Target, a PqqD family protein: MTLGNNTIWMISPDVRSTYTEDGAVLLDIKKGVCYGLNPTAARVWGTIEGNSQGLTLESIVNAMERHFPVPRQQLAGDTAECLQKLLHMGLIQLNGHSRSSDAPPGGS

Starting nanobody (numbered sequentially along the chain): EVQLVESGGGQVETGGSLRLSCQASGSFSGAYFQAWFRQRPGKEREFVATIDVSRGKITYGSSVKGRFTISRDNAKSTVYLQMNSLKPEDTAVYYCYAGTFRSNSWGQGTQVTVSS

Computed backbone of the complex, before any changes:
């Protein structure tokens, strides 16, 4: 399952990107590694990069819908899978913004 | 696959300058980033500078910004690092790097030593 709908996805500050006709190329300046993105992943990347404060899954899926003639439910699943892969590779990160700070008092 | 060879390293006094060169064997066709990294004695490798080959966008590491300049000569498949106002802290092995859609290529490194 994907992370919660309130999760904010952001580009890692250690990544530089350039776009090609067939996708994108990313450089992680901490690791010294380039990654190639196919056209679909490049569109996900470009959507997040264009919004420096980050985006929720819902907002990313809204942007992707204009490019893919598939049911929204399928697109949301594919987009979430793409985000998880990018996260695993360290290319995107989660904004620490999650639930409200008015949650009940707890131990710890 | 691209082979990279650095040159121009050496010993220089504090405040001096050096120019590093990195030549590719064969074509840089498909390279999207050219960069310099360095490794100081006892430290992890760190980023120095990169250029986005297709658009010319340049990024520098904070410790070298204003002192180092990356540039390239498209016709000669060569990338340069002009290093001015050198400090003892710049002593390191400098590595040339090229990133493509499919692979990452590194040079063997060239030693730069900055004496007091």

All structures and binding effects described here were predicted by computation, and none was measured experimentally.

## Round 1

Predicted affinity for the target after F33V, D52G and G99F was greatly reduced. In the starting binder, Phe33 in CDR1 lay against target Arg16 to Thr18, Val25 to Leu27 and Cys34. Asp52 in CDR2 hydrogen-bonded to target Thr18, and Gly99 in CDR3 grazed target Cys34. The variant could not be placed reliably, and no single replacement could be blamed.

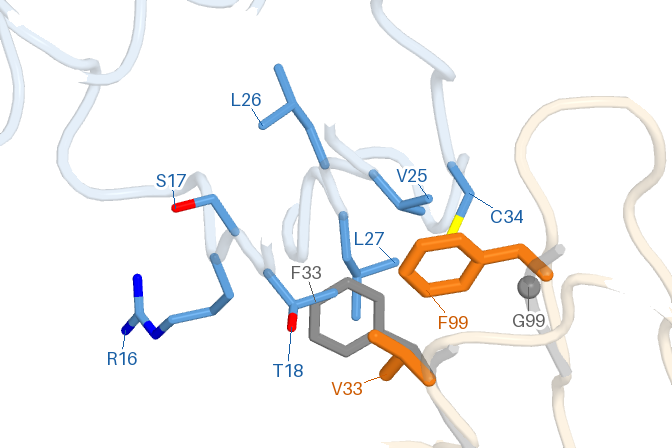
F33V and G99F overlaid on the earlier pose, with old side chains gray, new ones orange and target residues, including Thr18, Leu27 and Cys34, blue. These views use one predicted model apiece and draw its polar contacts as dashes; the text follows the consensus of the predictions, so the two can differ.

## Round 2

According to the prediction, Y32I with R55S made the binder about as good as before at holding the target. In CDR1, Ile32 kept the tyrosine's contacts with target Thr18 and Val25 but not Thr20. In CDR2, Ser55 lost the arginine's hydrogen bonds to target Thr18 and the Tyr19 backbone, while binder Phe33 left target Leu26. These contacts appeared dispensable here, but the starting design was kept.

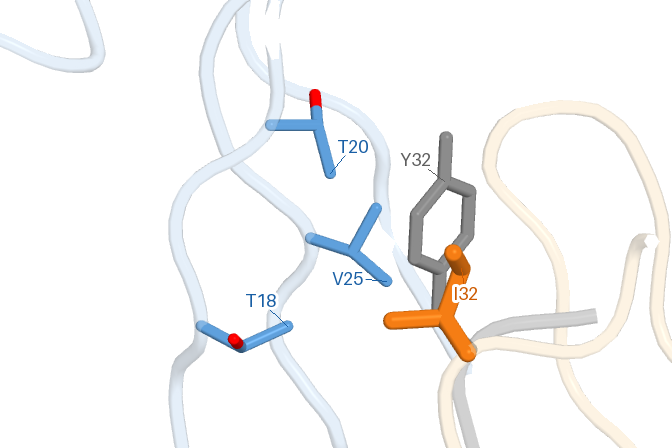
Y32I beside target Thr18, Thr20 and Val25.

## Round 3

The Y32L and N104V mutant looked like a large step backward in predicted binding. Asn104 in CDR3 had touched target Val33 and hydrogen-bonded to the Cys34 backbone, a bond that a valine side chain cannot form. With no dependable model of the variant, this could not be separated from the change at binder position 32.

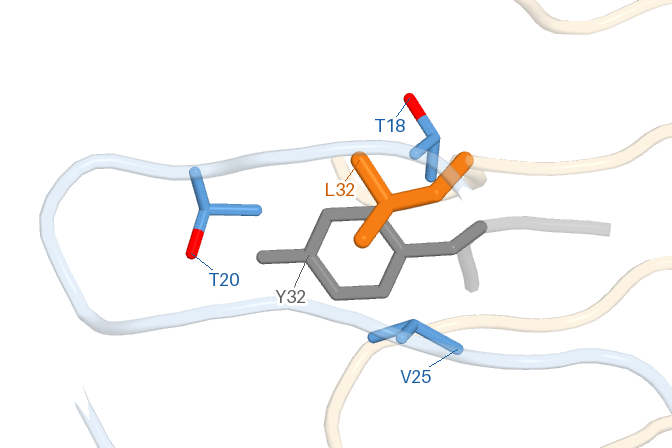
Y32L beside target Thr18, Thr20 and Val25.

## Round 4

Introducing F33I and R55K was predicted to lower binding sharply. Binder Ile33 lost the ring's contacts with target Arg16, Leu26 and Cys34, and Lys55 only brushed target Tyr19. Binder Tyr32 also lost its packing, although Ala31, Phe37 and Thr59 gained contacts. Since serine had been tolerated at position 55, loss of the broad aromatic ring seemed the likelier cause.

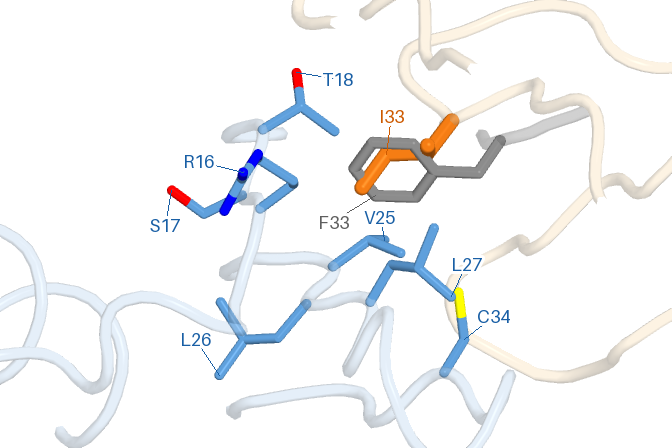
F33I among target Arg16 to Thr18, Val25 to Leu27 and Cys34.

## Round 5

With the best design so far as the baseline, F33S and R55H greatly lowered computed affinity. No convincing bound arrangement emerged. A small, polar serine probably could not cover the target surface around Val25 and Leu27 as binder Phe33 had, though His55 may have contributed.

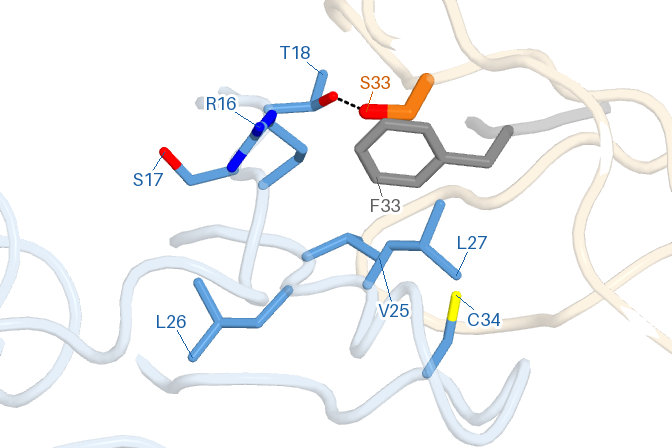
F33S near target Thr18, Val25 and Leu27.

## Round 6

Modelled affinity after D52E and Y97N was reduced. Binder Glu52 preserved the hydrogen bond to target Thr18, although neighbouring Ser54 lost its own. In CDR3, Tyr97 had rested on target Leu27, Gly32 and Cys34 and bonded to the Cys34 backbone, whereas Asn97 offered only a bond to the target Gly32 backbone. The missing aromatic packing was a plausible cause.

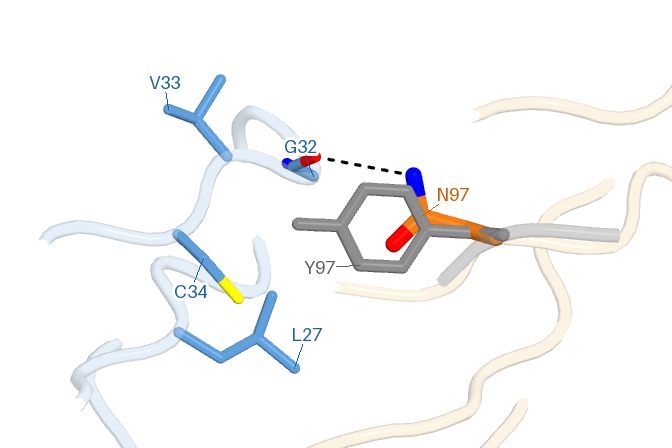
Y97N near target Leu27 and Gly32 to Cys34.

## Round 7

The prediction was that N104F made the binder worse at holding the target. Phe104 lay against target Val33 and Cys34 but gave up the hydrogen bond to the Cys34 backbone. This lone replacement suggested that nonpolar bulk was a poor substitute for a polar partner to that backbone.

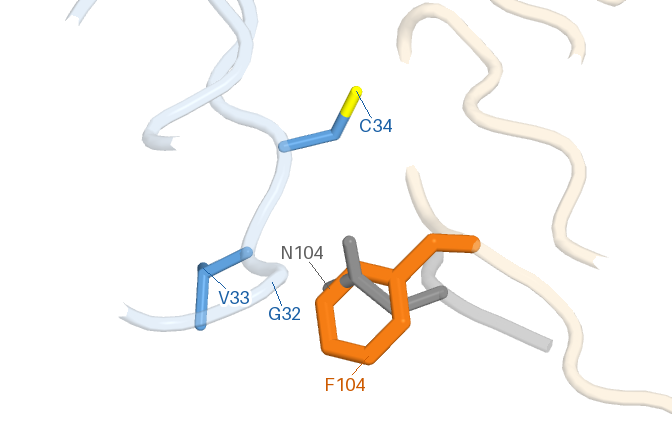
N104F beside target Gly32, Val33 and Cys34.

## Round 8

In the model, the F33Q and D52S mutant looked like a major setback, and its position on the target was uncertain. Glutamine put a polar amide in place of the binder's widely contacting ring, and serine shortened the side chain that had bonded to target Thr18. Either could have mattered.

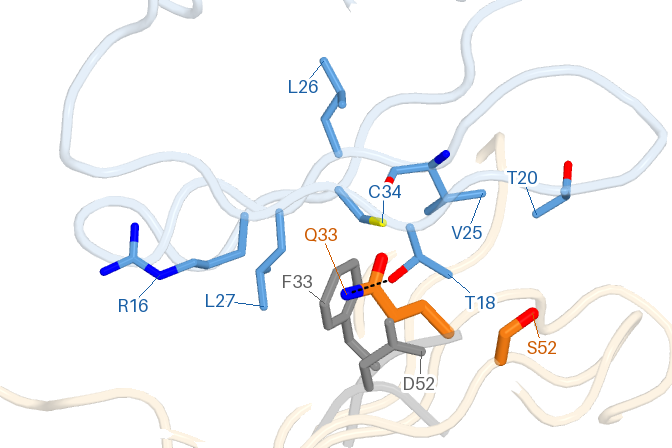
F33Q and D52S near target Arg16, Thr18, Val25 and Leu27.

## Round 9

Introducing Y32Q, Y97W and G99M was expected to lower binding severely. The calculation settled on no reliable complex. Tryptophan and methionine both enlarged CDR3 near target Cys34 and may have crowded it, while glutamine removed the CDR1 ring that had met target Thr18, Thr20 and Val25.

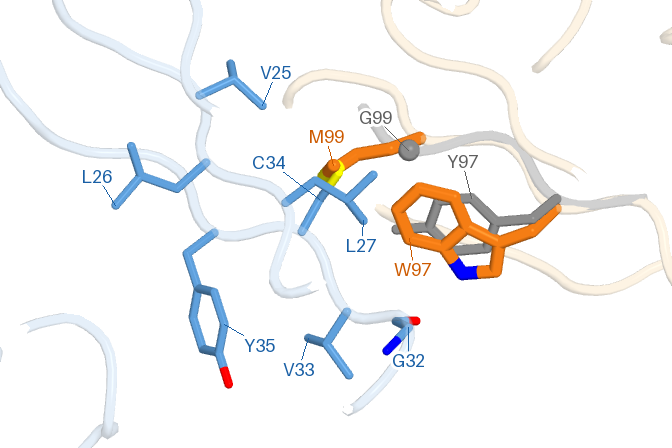
Y97W and G99M overlaid on the earlier pose, near target Leu27 and Gly32 to Tyr35.

## Round 10

Against the best design so far, F101H kept predicted affinity near baseline. Phe101 in CDR3 had packed against target Val25, Gly36 and Leu37, while the more polar histidine only skimmed target Val25, Tyr35 and Gly36. The phenyl ring thus seemed to contribute little. The starting design was still retained.

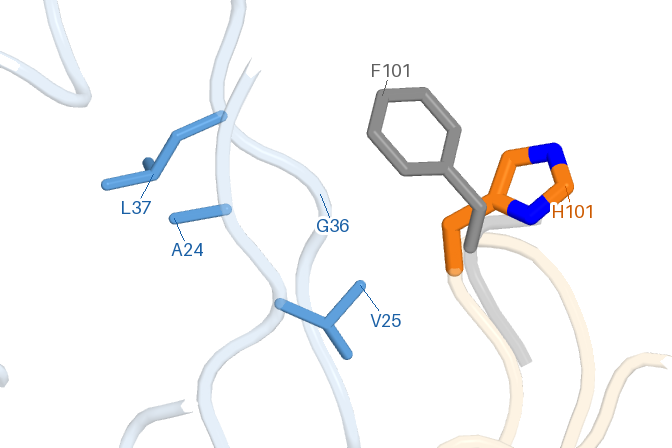
F101H near target Ala24, Val25, Gly36 and Leu37.

## Round 11

Predicted affinity after N104Q was improved, and the replacement was carried forward. Gln104 no longer packed against target Val33 but kept the hydrogen bond to the Cys34 backbone. Binder Thr59 reached target Arg16, binder Arg102 met target Gly36, and binder Tyr97 bonded to the target Gly32 backbone. The longer amide may have preserved its bond while letting the binder settle more favorably.

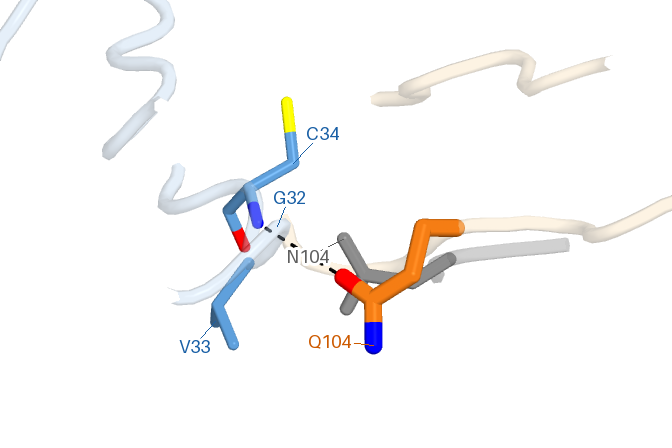
N104Q beside target Gly32, Val33 and Cys34.

## Round 12

According to the prediction, F33K, R102H and Q104L made the binder far worse at holding the target. No trustworthy pose was found. Lysine put a charge where the binder's ring had met target Val25 to Leu27, histidine replaced a CDR3 arginine bonded to the target Gly36 backbone, and leucine removed the amide facing target Cys34. Their separate costs were unresolved.

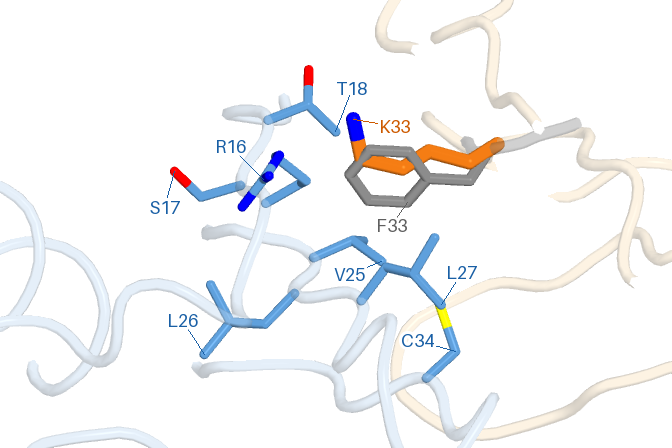
F33K overlaid on the earlier pose, near target Arg16 to Thr18 and Val25 to Leu27.

## Round 13

The R55Q and F101P mutant looked like an improvement in computed binding and became the best design so far. Binder Arg55 had by then only packed against target Tyr19, and Gln55 added a hydrogen bond to that residue's backbone. Pro101 kept target Val25 and Gly36 and exchanged Leu37 for Tyr35, perhaps also stiffening CDR3.

Binder Lys57 and Thr59 gained hydrogen bonds to the target Ser17 backbone and Arg16, respectively. At target Thr18, binder Ser54 traded its bond for packing and binder Tyr32 lost contact, while framework Phe37 left target Gly32. Neither replacement could be credited alone.

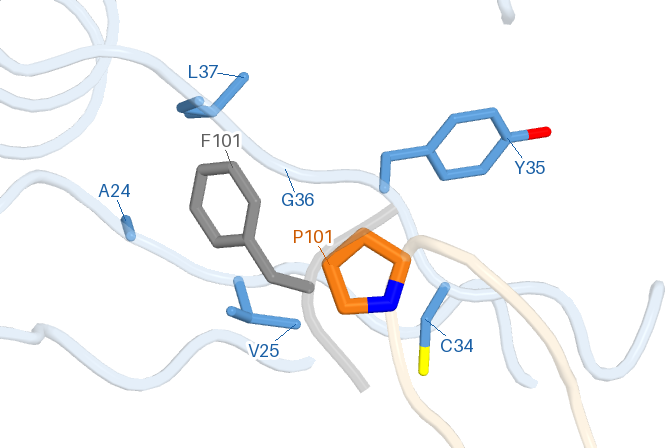
F101P near target Val25, Tyr35, Gly36 and Leu37.

## Round 14

Introducing S54I was predicted to leave binding essentially intact, and the variant was not adopted. Both side chains at this CDR2 position rested on target Thr18. Because the serine no longer formed a hydrogen bond there, its hydroxyl was presumably expendable.

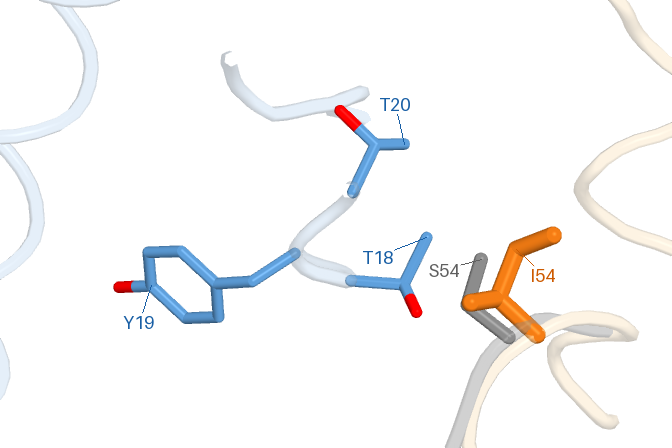
S54I beside target Thr18, Tyr19 and Thr20.

## Round 15

Relative to the best design so far, A31I, S54I and T100G raised predicted affinity, and all three were kept. Binder position 31 in CDR1 still made no consistent contact, position 54 still lay against target Thr18, and position 100 in CDR3 still grazed target Cys34. The contacts did not explain the gain, although the neutral result for S54I alone implied that at least one other replacement was needed.

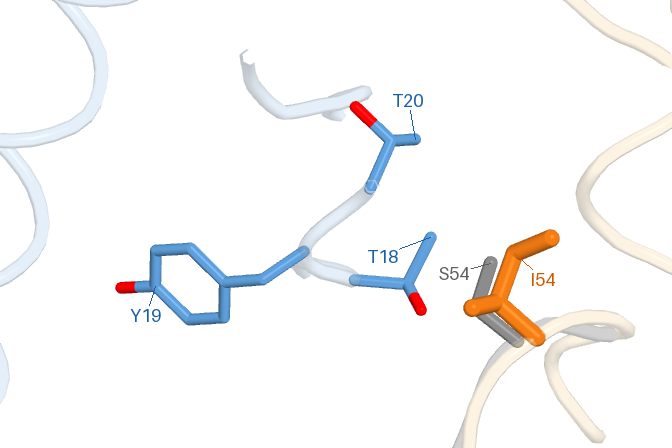
S54I with target Thr18, Tyr19 and Thr20.

## Round 16

Computed affinity after Y32V, D52L and Q55R was greatly reduced. Binder Val32 lost target Thr20, Leu52 touched target Thr18 without bonding to it, and Arg55 lost the glutamine's bonds to target Thr18 and Tyr19. Binder Phe33 lost target Thr18 and gained Cys34, and binder Pro101 left target Tyr35 and Gly36. Stripping hydrogen bonds from around target Thr18 probably outweighed the packing gained elsewhere.

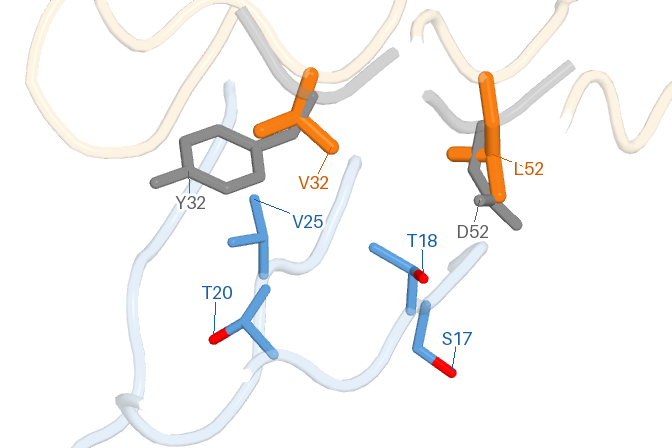
Y32V and D52L near target Ser17, Thr18, Thr20 and Val25.

## Round 17

The model indicated that Y97F with G99D made the binder much worse at holding the target, and it gave no credible binding mode. Phenylalanine lacked the hydroxyl that probably bonded to the target Gly32 backbone, and aspartate added bulk and charge beside target Cys34. The two effects were not separated.

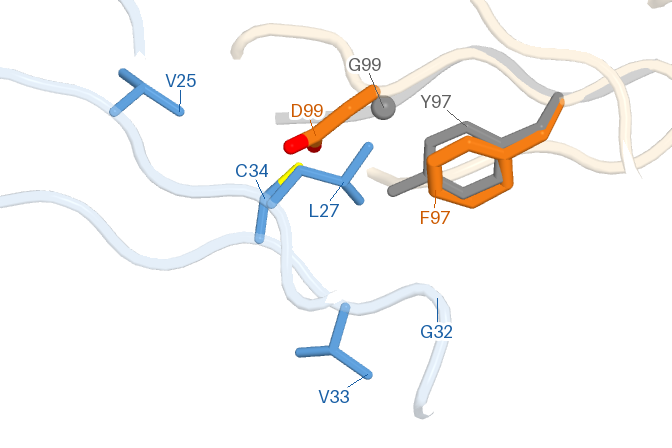
Y97F and G99D overlaid on the earlier pose, near target Leu27, Gly32 and Cys34.

## Final design and target preferences

The best design overall came from round 15 and was predicted to bind far better than the start. It carried A31I, S54I, R55Q, T100G, F101P and N104Q.

Final sequence: EVQLVESGGGQVETGGSLRLSCQASGSFSGIYFQAWFRQRPGKEREFVATIDVIQGKITYGSSVKGRFTISRDNAKSTVYLQMNSLKPEDTAVYYCYAGGPRSQSWGQGTQVTVSS

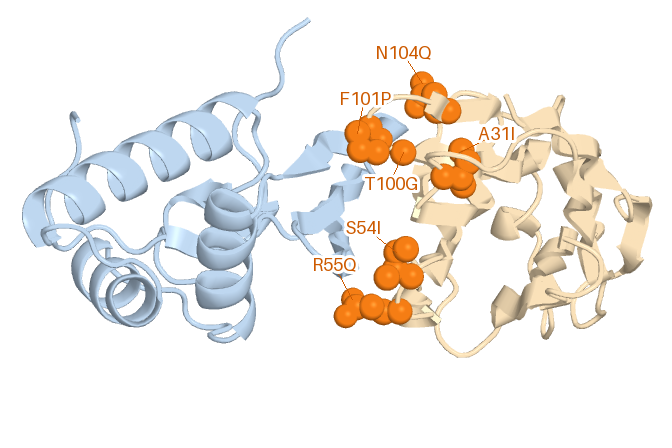
The final complex, with the target pale blue, the binder pale orange and side chains that differ from the start as orange spheres.

The predictions favored an aromatic core, with binder Phe33 spanning target Arg16 to Thr18 and Val25 to Leu27, and binder Tyr97 at target Leu27 and Gly32. Polar CDR2 side chains supported it: Asp52 and Gln55 bonded to target Thr18, Gln55 also to the target Tyr19 backbone, and Thr59 to target Arg16. Binder Tyr32 and Pro101 packed against target Val25, at positions that tolerated some change, and framework Phe37 and Phe47 covered target Ile29. At binder position 104 an amide was favored, preferably glutamine, although its bond to target Cys34 was not among the final model's contacts.

The predictions disfavored every variant that replaced binder Phe33, Asp52 or Tyr97, enlarged Gly99, or made position 104 hydrophobic. Only the last was tested by a single replacement, so the other cautions rested on combined changes.